User: The target is a helix-turn-helix domain-containing protein from Streptomyces, possibly just one domain of it: MHDRDPQQARRAARPSPPTPAETLGRRIAALRGEARLSQEKVFLEADIPRATYQRIEMGRADVRYSQLIRIAAVLRCHVRDLLP

The starting design is a 94-residue minibinder: SSLSSSELLALLMRAFDEDPARFQNRVFELLLEERQRRRAEGAEGDAEAQAEFDAVVESYLRFNDYVERNGGGSPEARRMAESLARSVVALRAQ

In silico complex, binder last:
Amino acid sequence: MHDRDPQQARRAARPSPPTPAETLGRRIAALRGEARLSQEKVFLEADIPRATYQRIEMGRADVRYSQLIRIAAVLRCHVRDLLP
Amino acid sequence: SSLSSSELLALLMRAFDEDPARFQNRVFELLLEERQRRRAEGAEGDAEAQAEFDAVVESYLRFNDYVERNGGGSPEARRMAESLARSVVALRAQ
Repeated sequence: MHDRDPQQARRAARPSPPTPAETLGRRIAALRGEARLSQEKVFLEADIPRATYQRIEMGRADVRYSQLIRIAAVLRCHVRDLLP
Repeated sequence: SSLSSSELLALLMRAFDEDPARFQNRVFELLLEERQRRRAEGAEGDAEAQAEFDAVVESYLRFNDYVERNGGGSPEARRMAESLARSVVALRAQ
């Protein structure tokens, strides 16, 4: 009688749709996971500073096309695969 | 953000004239927004609509490759940017 199972809190209101940058970052992270690569492997091989790469995956950075080319090369895919 | 087609075209060309990278990022955002809108409307299985969207994506990639090789300062780069911007605007008007 005194034991009450913690109930999972009710979900918050419906989340906002992702921004374009967030969608790109999630796409990159998904492809990196499929390739079984760490963030560090990608940013080192793509020659992108750690903080910049982390912001790209979080959807908090403007990404340059040259960066997309290098990320795609590390992921062994085409830049088109990073776009929807 | 219900910009008219002419207002959106002008906004895109101003972005290009300020910095081709801003134009590239803005076009990417518009293409992503348009893809999301089409998925929400259930248009993913429409082969003609998909081909139209893909053609604009290919134009975007060609433009970006051109700017990487040649820079964005030539009249040709600007003409390509305007052609691409018109295609993006047309895609959104559908």

How does it sit on the target?

Reply: It uses its second and third helices. On the second, Phe28, Glu29, Leu32 and Arg35 cover the target's Pro20, Thr23, Leu24, Leu83 and Pro84, and Gln36 hydrogen-bonds to Thr23. On the third, Asp54 and Glu58 form salt bridges with target Arg80, Tyr60 and Leu61 touch target Leu83, and Leu61, Asn64 and Asp65 surround target Tyr65. Binder Glu68 hydrogen-bonds to the backbone of target Ser66.

The effect of each replacement is inferred from modelled complexes, so structures and outcomes alike are computed, not measured.

User: What happens in a trial of Asn64Leu and Asp65Ala on the binder?

Reply: The pair is predicted to bind better. Both third-helix positions still touch target Tyr65, although Ala65 cannot make the aspartate's hydrogen bond. Nonpolar neighbours may suit that aromatic ring better, and binder Phe28, Leu31 and Val57 also gain contacts. Both replacements are carried forward.

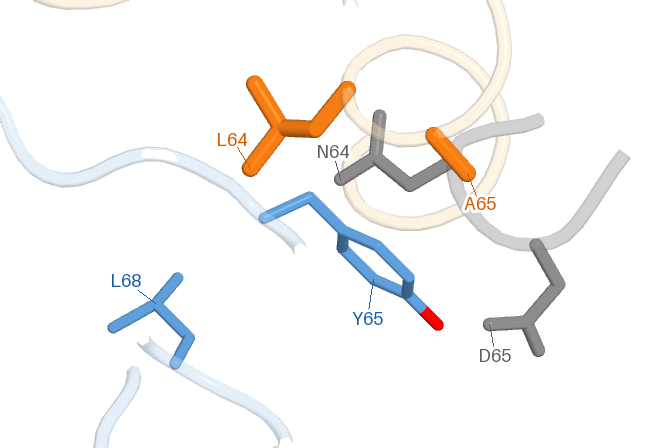
Asn64Leu and Asp65Ala beside target Tyr65 and Leu68, with old side chains gray, new ones orange and target residues blue. The close-ups each come from a single predicted structure, whose polar contacts are dashed; only those that persist from model to model count as bonds in the text.

User: Building on that, what about Asn25Lys, Glu58Thr and Leu64Lys?

Reply: These are expected to reduce affinity sharply, and the variant has no reliable placement on the target. Previously, Asn25 touches target Pro20, Glu58 pairs with Arg80 and Leu64 rests on Tyr65. Threonine cannot form that salt bridge, and lysine puts charge beside the ring, so either could contribute.

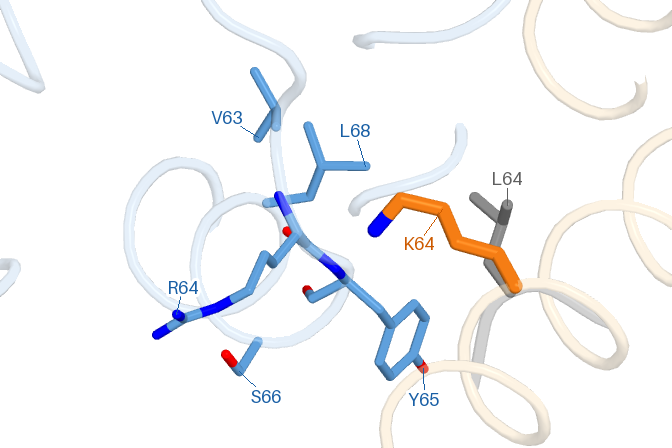
Leu64Lys, overlaid on the earlier pose, near target Arg64, Tyr65 and Ser66.

User: And Leu61Lys, Leu64Val and Ala65Ile?

Reply: This variant is predicted to bind far worse, with its position left uncertain. All three original residues touch target Tyr65, and Leu61 also reaches Val79 and Leu83. Lysine would bring charge into that hydrophobic patch, while valine and isoleucine branch near the backbone and favor helices less.

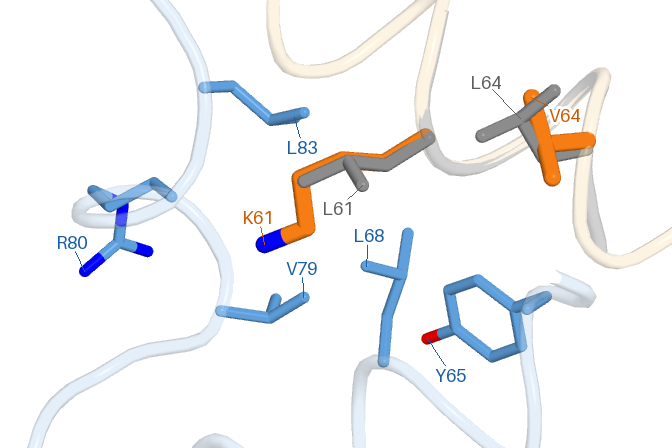
Leu61Lys and Leu64Val, overlaid on the earlier pose, among target Tyr65, Val79 and Leu83.

User: How do Tyr60Trp and Glu68Leu fare?

Reply: A large drop in affinity is expected, and no dependable pose emerges. In the best design so far, Tyr60 touches target Leu83, while Glu68 hydrogen-bonds to the backbone of target Tyr65 and Ser66 and to the serine itself. Leucine's side chain cannot make those bonds, and the bulkier tryptophan may add to the trouble.

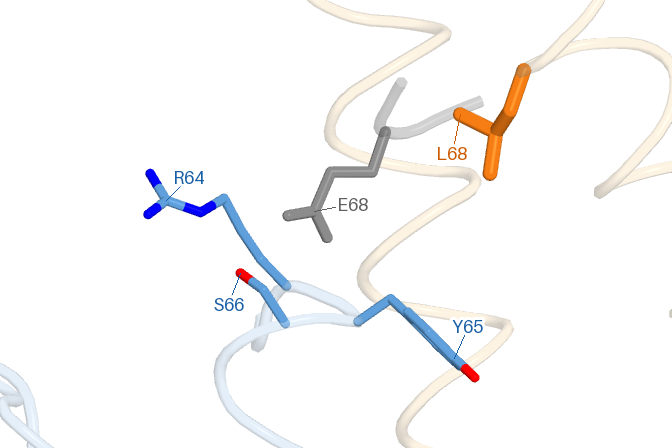
Glu68Leu, overlaid on the earlier pose, beside target Arg64, Tyr65 and Ser66.

User: What about Ala21His with Glu68Lys?

Reply: Predicted binding is again much worse, without a trustworthy pose. Binder Ala21, on the second helix, has no lasting contact to lose. Suspicion falls more on Lys68, which replaces a hydrogen-bond acceptor with a positive charge near target Arg64, though the histidine is not cleared.

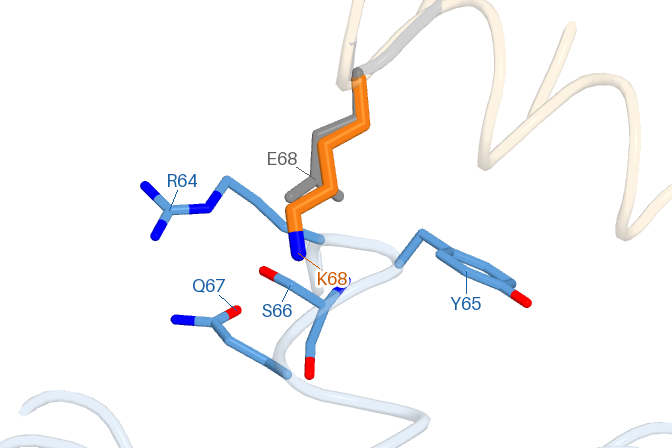
Glu68Lys, overlaid on the earlier pose, near target Arg64, Ser66 and Gln67.

User: What do Asn25Trp, Glu58Asp and Leu61Phe do?

Reply: They are expected to enhance affinity greatly. Where Asn25 touches only target Pro20, Trp25 spreads across Pro20, Ala21, Leu24 and Val63 and hydrogen-bonds to Asp62. Its broad ring and NH group plausibly suit a hydrophobic surface with an acidic edge. Asp58 keeps the salt bridge to target Arg80, and Phe61 stays on Tyr65 and Val79 while trading Leu83 for Arg80. All three join the best design so far.

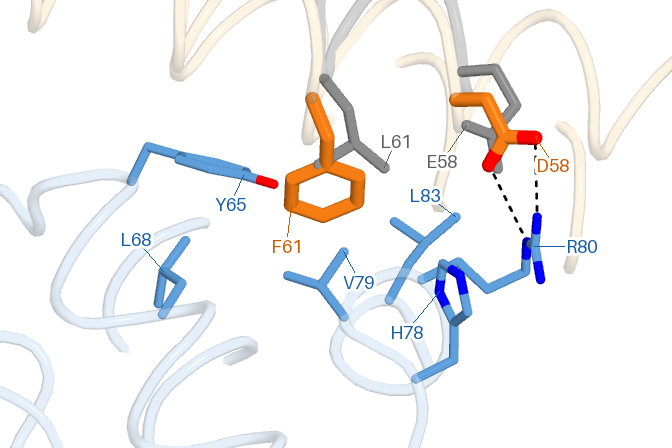
Leu61Phe and Glu58Asp near target Tyr65, Val79, Arg80 and Leu83.

User: From there, what about Leu31Arg and Ala65Val?

Reply: The design is predicted to bind far worse and cannot be placed with confidence. Leu31 lies against target Leu83, a poor partner for a charged arginine. Valine may also crowd target Tyr65 where alanine fits.

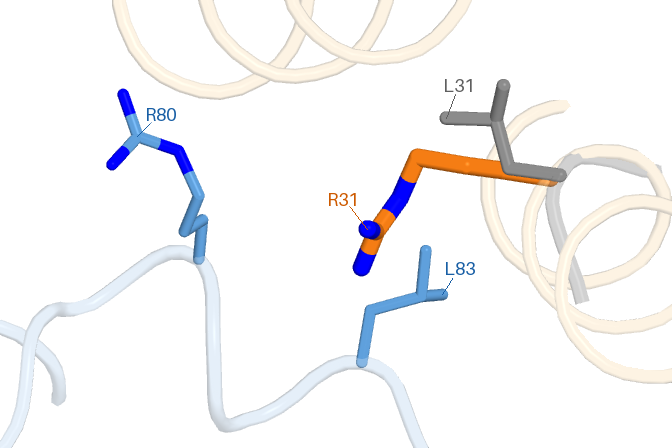
Leu31Arg, overlaid on the earlier pose, near target Arg80 and Leu83.

User: And Phe28His, Arg35Tyr and Arg39Tyr?

Reply: Expected affinity falls steeply, and the pose becomes unreliable. Phe28 bridges target Pro20, Leu24 and Leu83, which the smaller, more polar histidine probably covers poorly. Further along the second helix, Arg35 only grazes target Leu83 and Pro84, while Arg39 hydrogen-bonds to the Pro84 backbone, so those replacements could matter too.

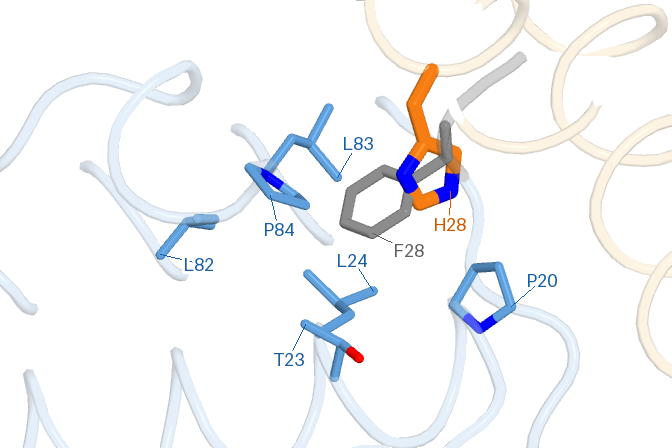
Phe28His among target Pro20, Leu24, Leu83 and Pro84.

User: What if Phe28His comes with Ala65Thr instead?

Reply: That too is predicted to bind much worse, with no convincing placement. Both arginines remain, which strengthens the case against His28. However, threonine adds a branched, polar group beside target Tyr65, so the histidine's effect is still not isolated.

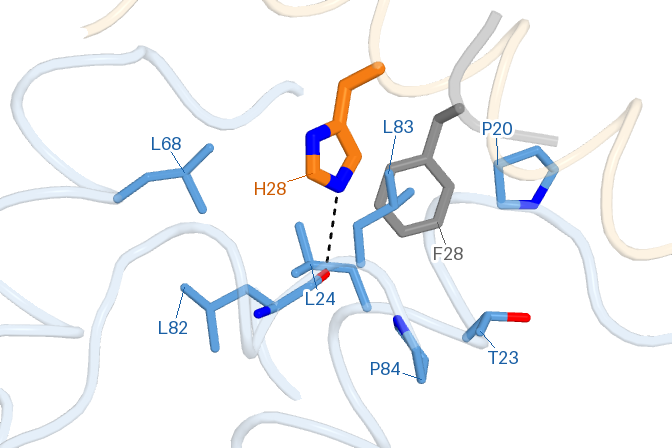
Phe28His near target Pro20, Thr23, Leu24 and Leu83.

User: How about Arg39Val and Glu68Asp?

Reply: They are expected to reduce affinity by a wide margin. Val39 loses the hydrogen bond to target Pro84. Asp68 still bonds to target Ser66 and gains a salt bridge and backbone bond with Arg64, but drops the bond to the Tyr65 backbone. The shorter acid may fit this spot less well, although the contacts hardly explain so large a loss.

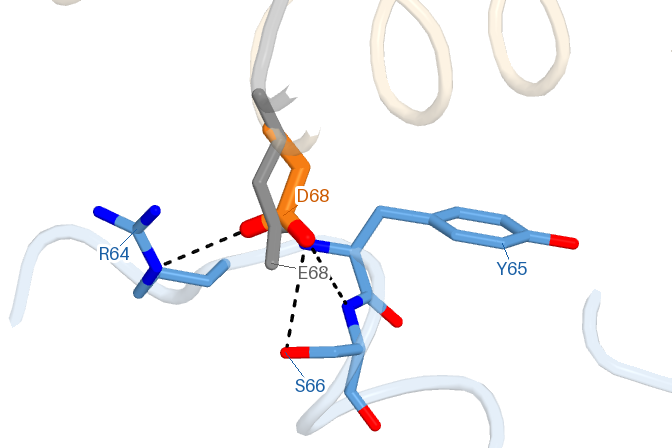
Glu68Asp beside target Arg64, Tyr65 and Ser66.

User: What comes of Asp54Tyr and Asp58Trp?

Reply: This pair is predicted to bind worse. Tyr54 leans on target Arg80, which Asp54 only brushes, but Trp58 gives up the salt bridge and finds no stable contact. Aromatic packing seems a poor substitute for negative charge beside this arginine.

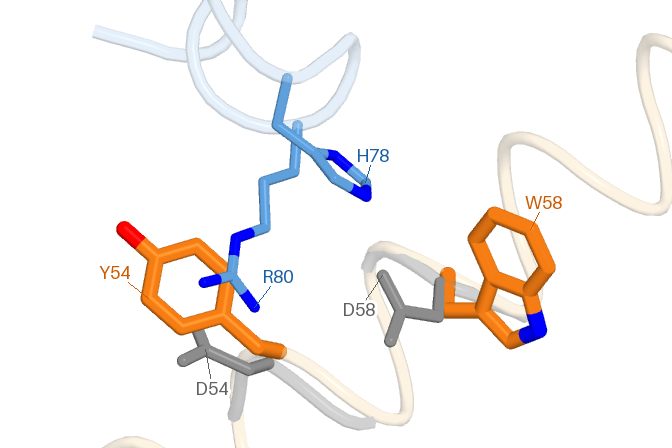
Asp54Tyr and Asp58Trp near target His78 and Arg80.

User: And Leu31Phe with Leu64Phe?

Reply: A large loss of affinity is predicted. Phe31 keeps the contact with target Leu83, and Phe64 adds target Leu68 to its contact with Tyr65. The contacts don't explain the result, though the rigid rings may fit less comfortably than leucines.

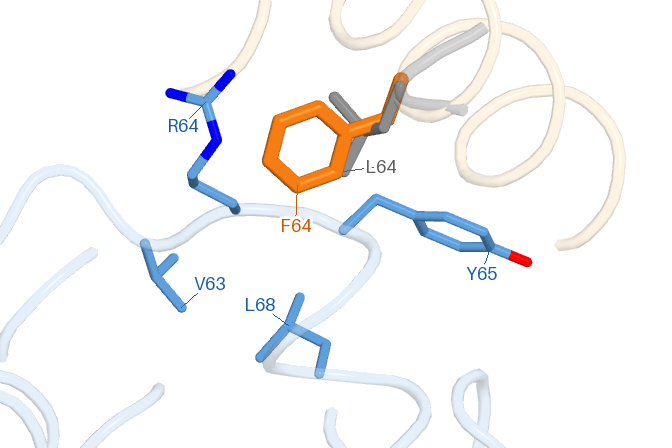
Leu64Phe among target Val63, Arg64, Tyr65 and Leu68.

User: What about Ala21Ser and Val27Ala?

Reply: These are expected to enhance affinity. Binder Ala21 scarcely reaches target Asp62, whereas serine hydrogen-bonds to it, as a small hydroxyl donor readily can. Position 27 has no consistent contact either way, and binder Arg35 settles onto target Leu83. The new bond is a plausible cause, but is not tested alone. Both replacements are kept.

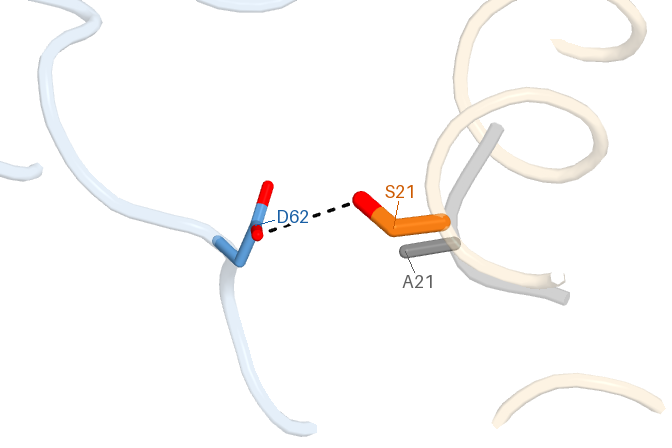
Ala21Ser beside target Asp62.

User: On that design, what do Arg39Ala, Asp58Glu and Phe61Leu do?

Reply: Predicted binding is about the same, so the best design so far stays. Ala39 loses only a faint touch on target Pro84, Glu58 keeps the Arg80 salt bridge, and Leu61 covers the same target residues as phenylalanine, plus Leu83. Since positions 58 and 61 revert here at no evident cost, Trp25 may account for much of the earlier gain.

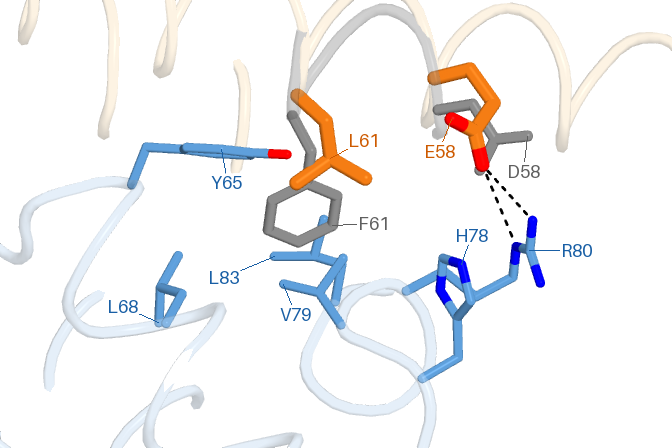
Phe61Leu and Asp58Glu near target Tyr65, Val79, Arg80 and Leu83.

User: How do Phe28Val and Glu68His fare?

Reply: They are predicted to bind far worse, leaving the pose in doubt. Valine is probably too short to span target Pro20, Leu24 and Leu83, and histidine is unlikely to reproduce glutamate's bonds around target Tyr65 and Ser66. Either could be responsible.

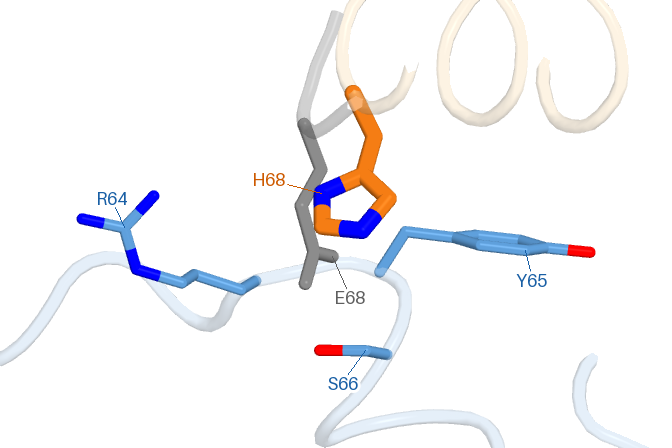
Glu68His, overlaid on the earlier pose, beside target Arg64, Tyr65 and Ser66.

User: And Phe53Met, Asp58Thr and Phe61Tyr?

Reply: Affinity is expected to drop greatly, and the binder shifts on the target. Met53 loses the contact with target Leu83, Thr58 loses the Arg80 salt bridge, and Tyr61 leaves Tyr65, Val79 and Arg80 for Thr23 and Pro84. The missing charge or the added hydroxyl may unsettle the original arrangement.

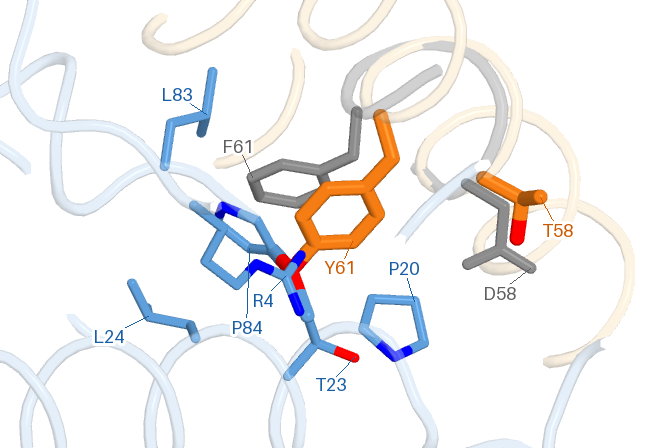
Phe61Tyr and Asp58Thr, with the old binder overlaid on the new pose, near target Thr23, Leu83 and Pro84.

User: What about Glu29Asn and Leu31Tyr?

Reply: The variant is predicted to bind worse. Asn29 still touches target Pro20, and Tyr31 stays on Leu83 while adding a hydrogen bond to the Pro84 backbone. Binder Leu32 and Arg35 lose Leu83, as Val57, Tyr60 and Phe61 gain it. The ring may disturb packing there, but the contacts give no clear answer.

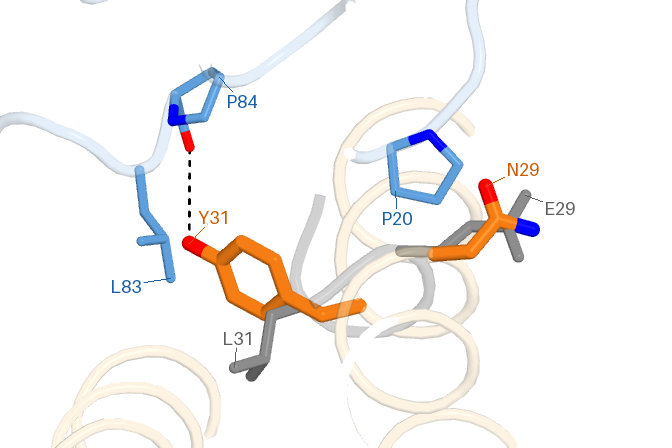
Leu31Tyr and Glu29Asn near target Pro20, Leu83 and Pro84.

User: Which design comes out best overall?

Reply: The one combining Ala21Ser, Asn25Trp, Val27Ala, Glu58Asp, Leu61Phe, Asn64Leu and Asp65Ala. It is predicted to bind far better than the start, with a confidently modelled interface: SSLSSSELLALLMRAFDEDPSRFQWRAFELLLEERQRRRAEGAEGDAEAQAEFDAVVDSYFRFLAYVERNGGGSPEARRMAESLARSVVALRAQ

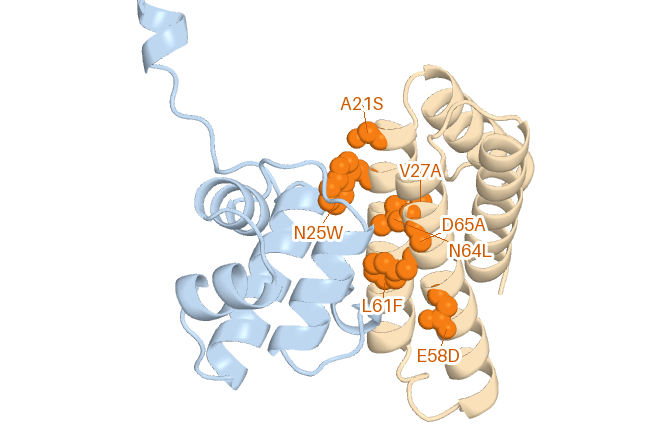
The whole final complex, with the target pale blue, the binder pale orange and side chains that differ from the start as orange spheres.

User: So what does this target want from a binder?

Reply: The predictions favor a hydrophobic core with polar anchors around it. On the binder's second helix, Trp25 and Phe28 cover the surface around target Pro20 and Leu24, while Leu31 and Leu32 meet Leu83. On the third, Phe53 also meets Leu83, and phenylalanine or leucine at 61, leucine at 64 and alanine at 65 enclose target Tyr65. The favored anchors are hydrogen-bond donors at 21 and 25 for target Asp62, either acid at 58 for Arg80, and glutamate at 68 for the backbone of Tyr65 and Ser66.

They disfavor positive charge in the core, smaller residues at 28, rings at 31 or 64, branched side chains at 65, losing the acid at 58 and replacing Glu68, even with aspartate. Because every trial combines replacements, these preferences for single positions remain inferences.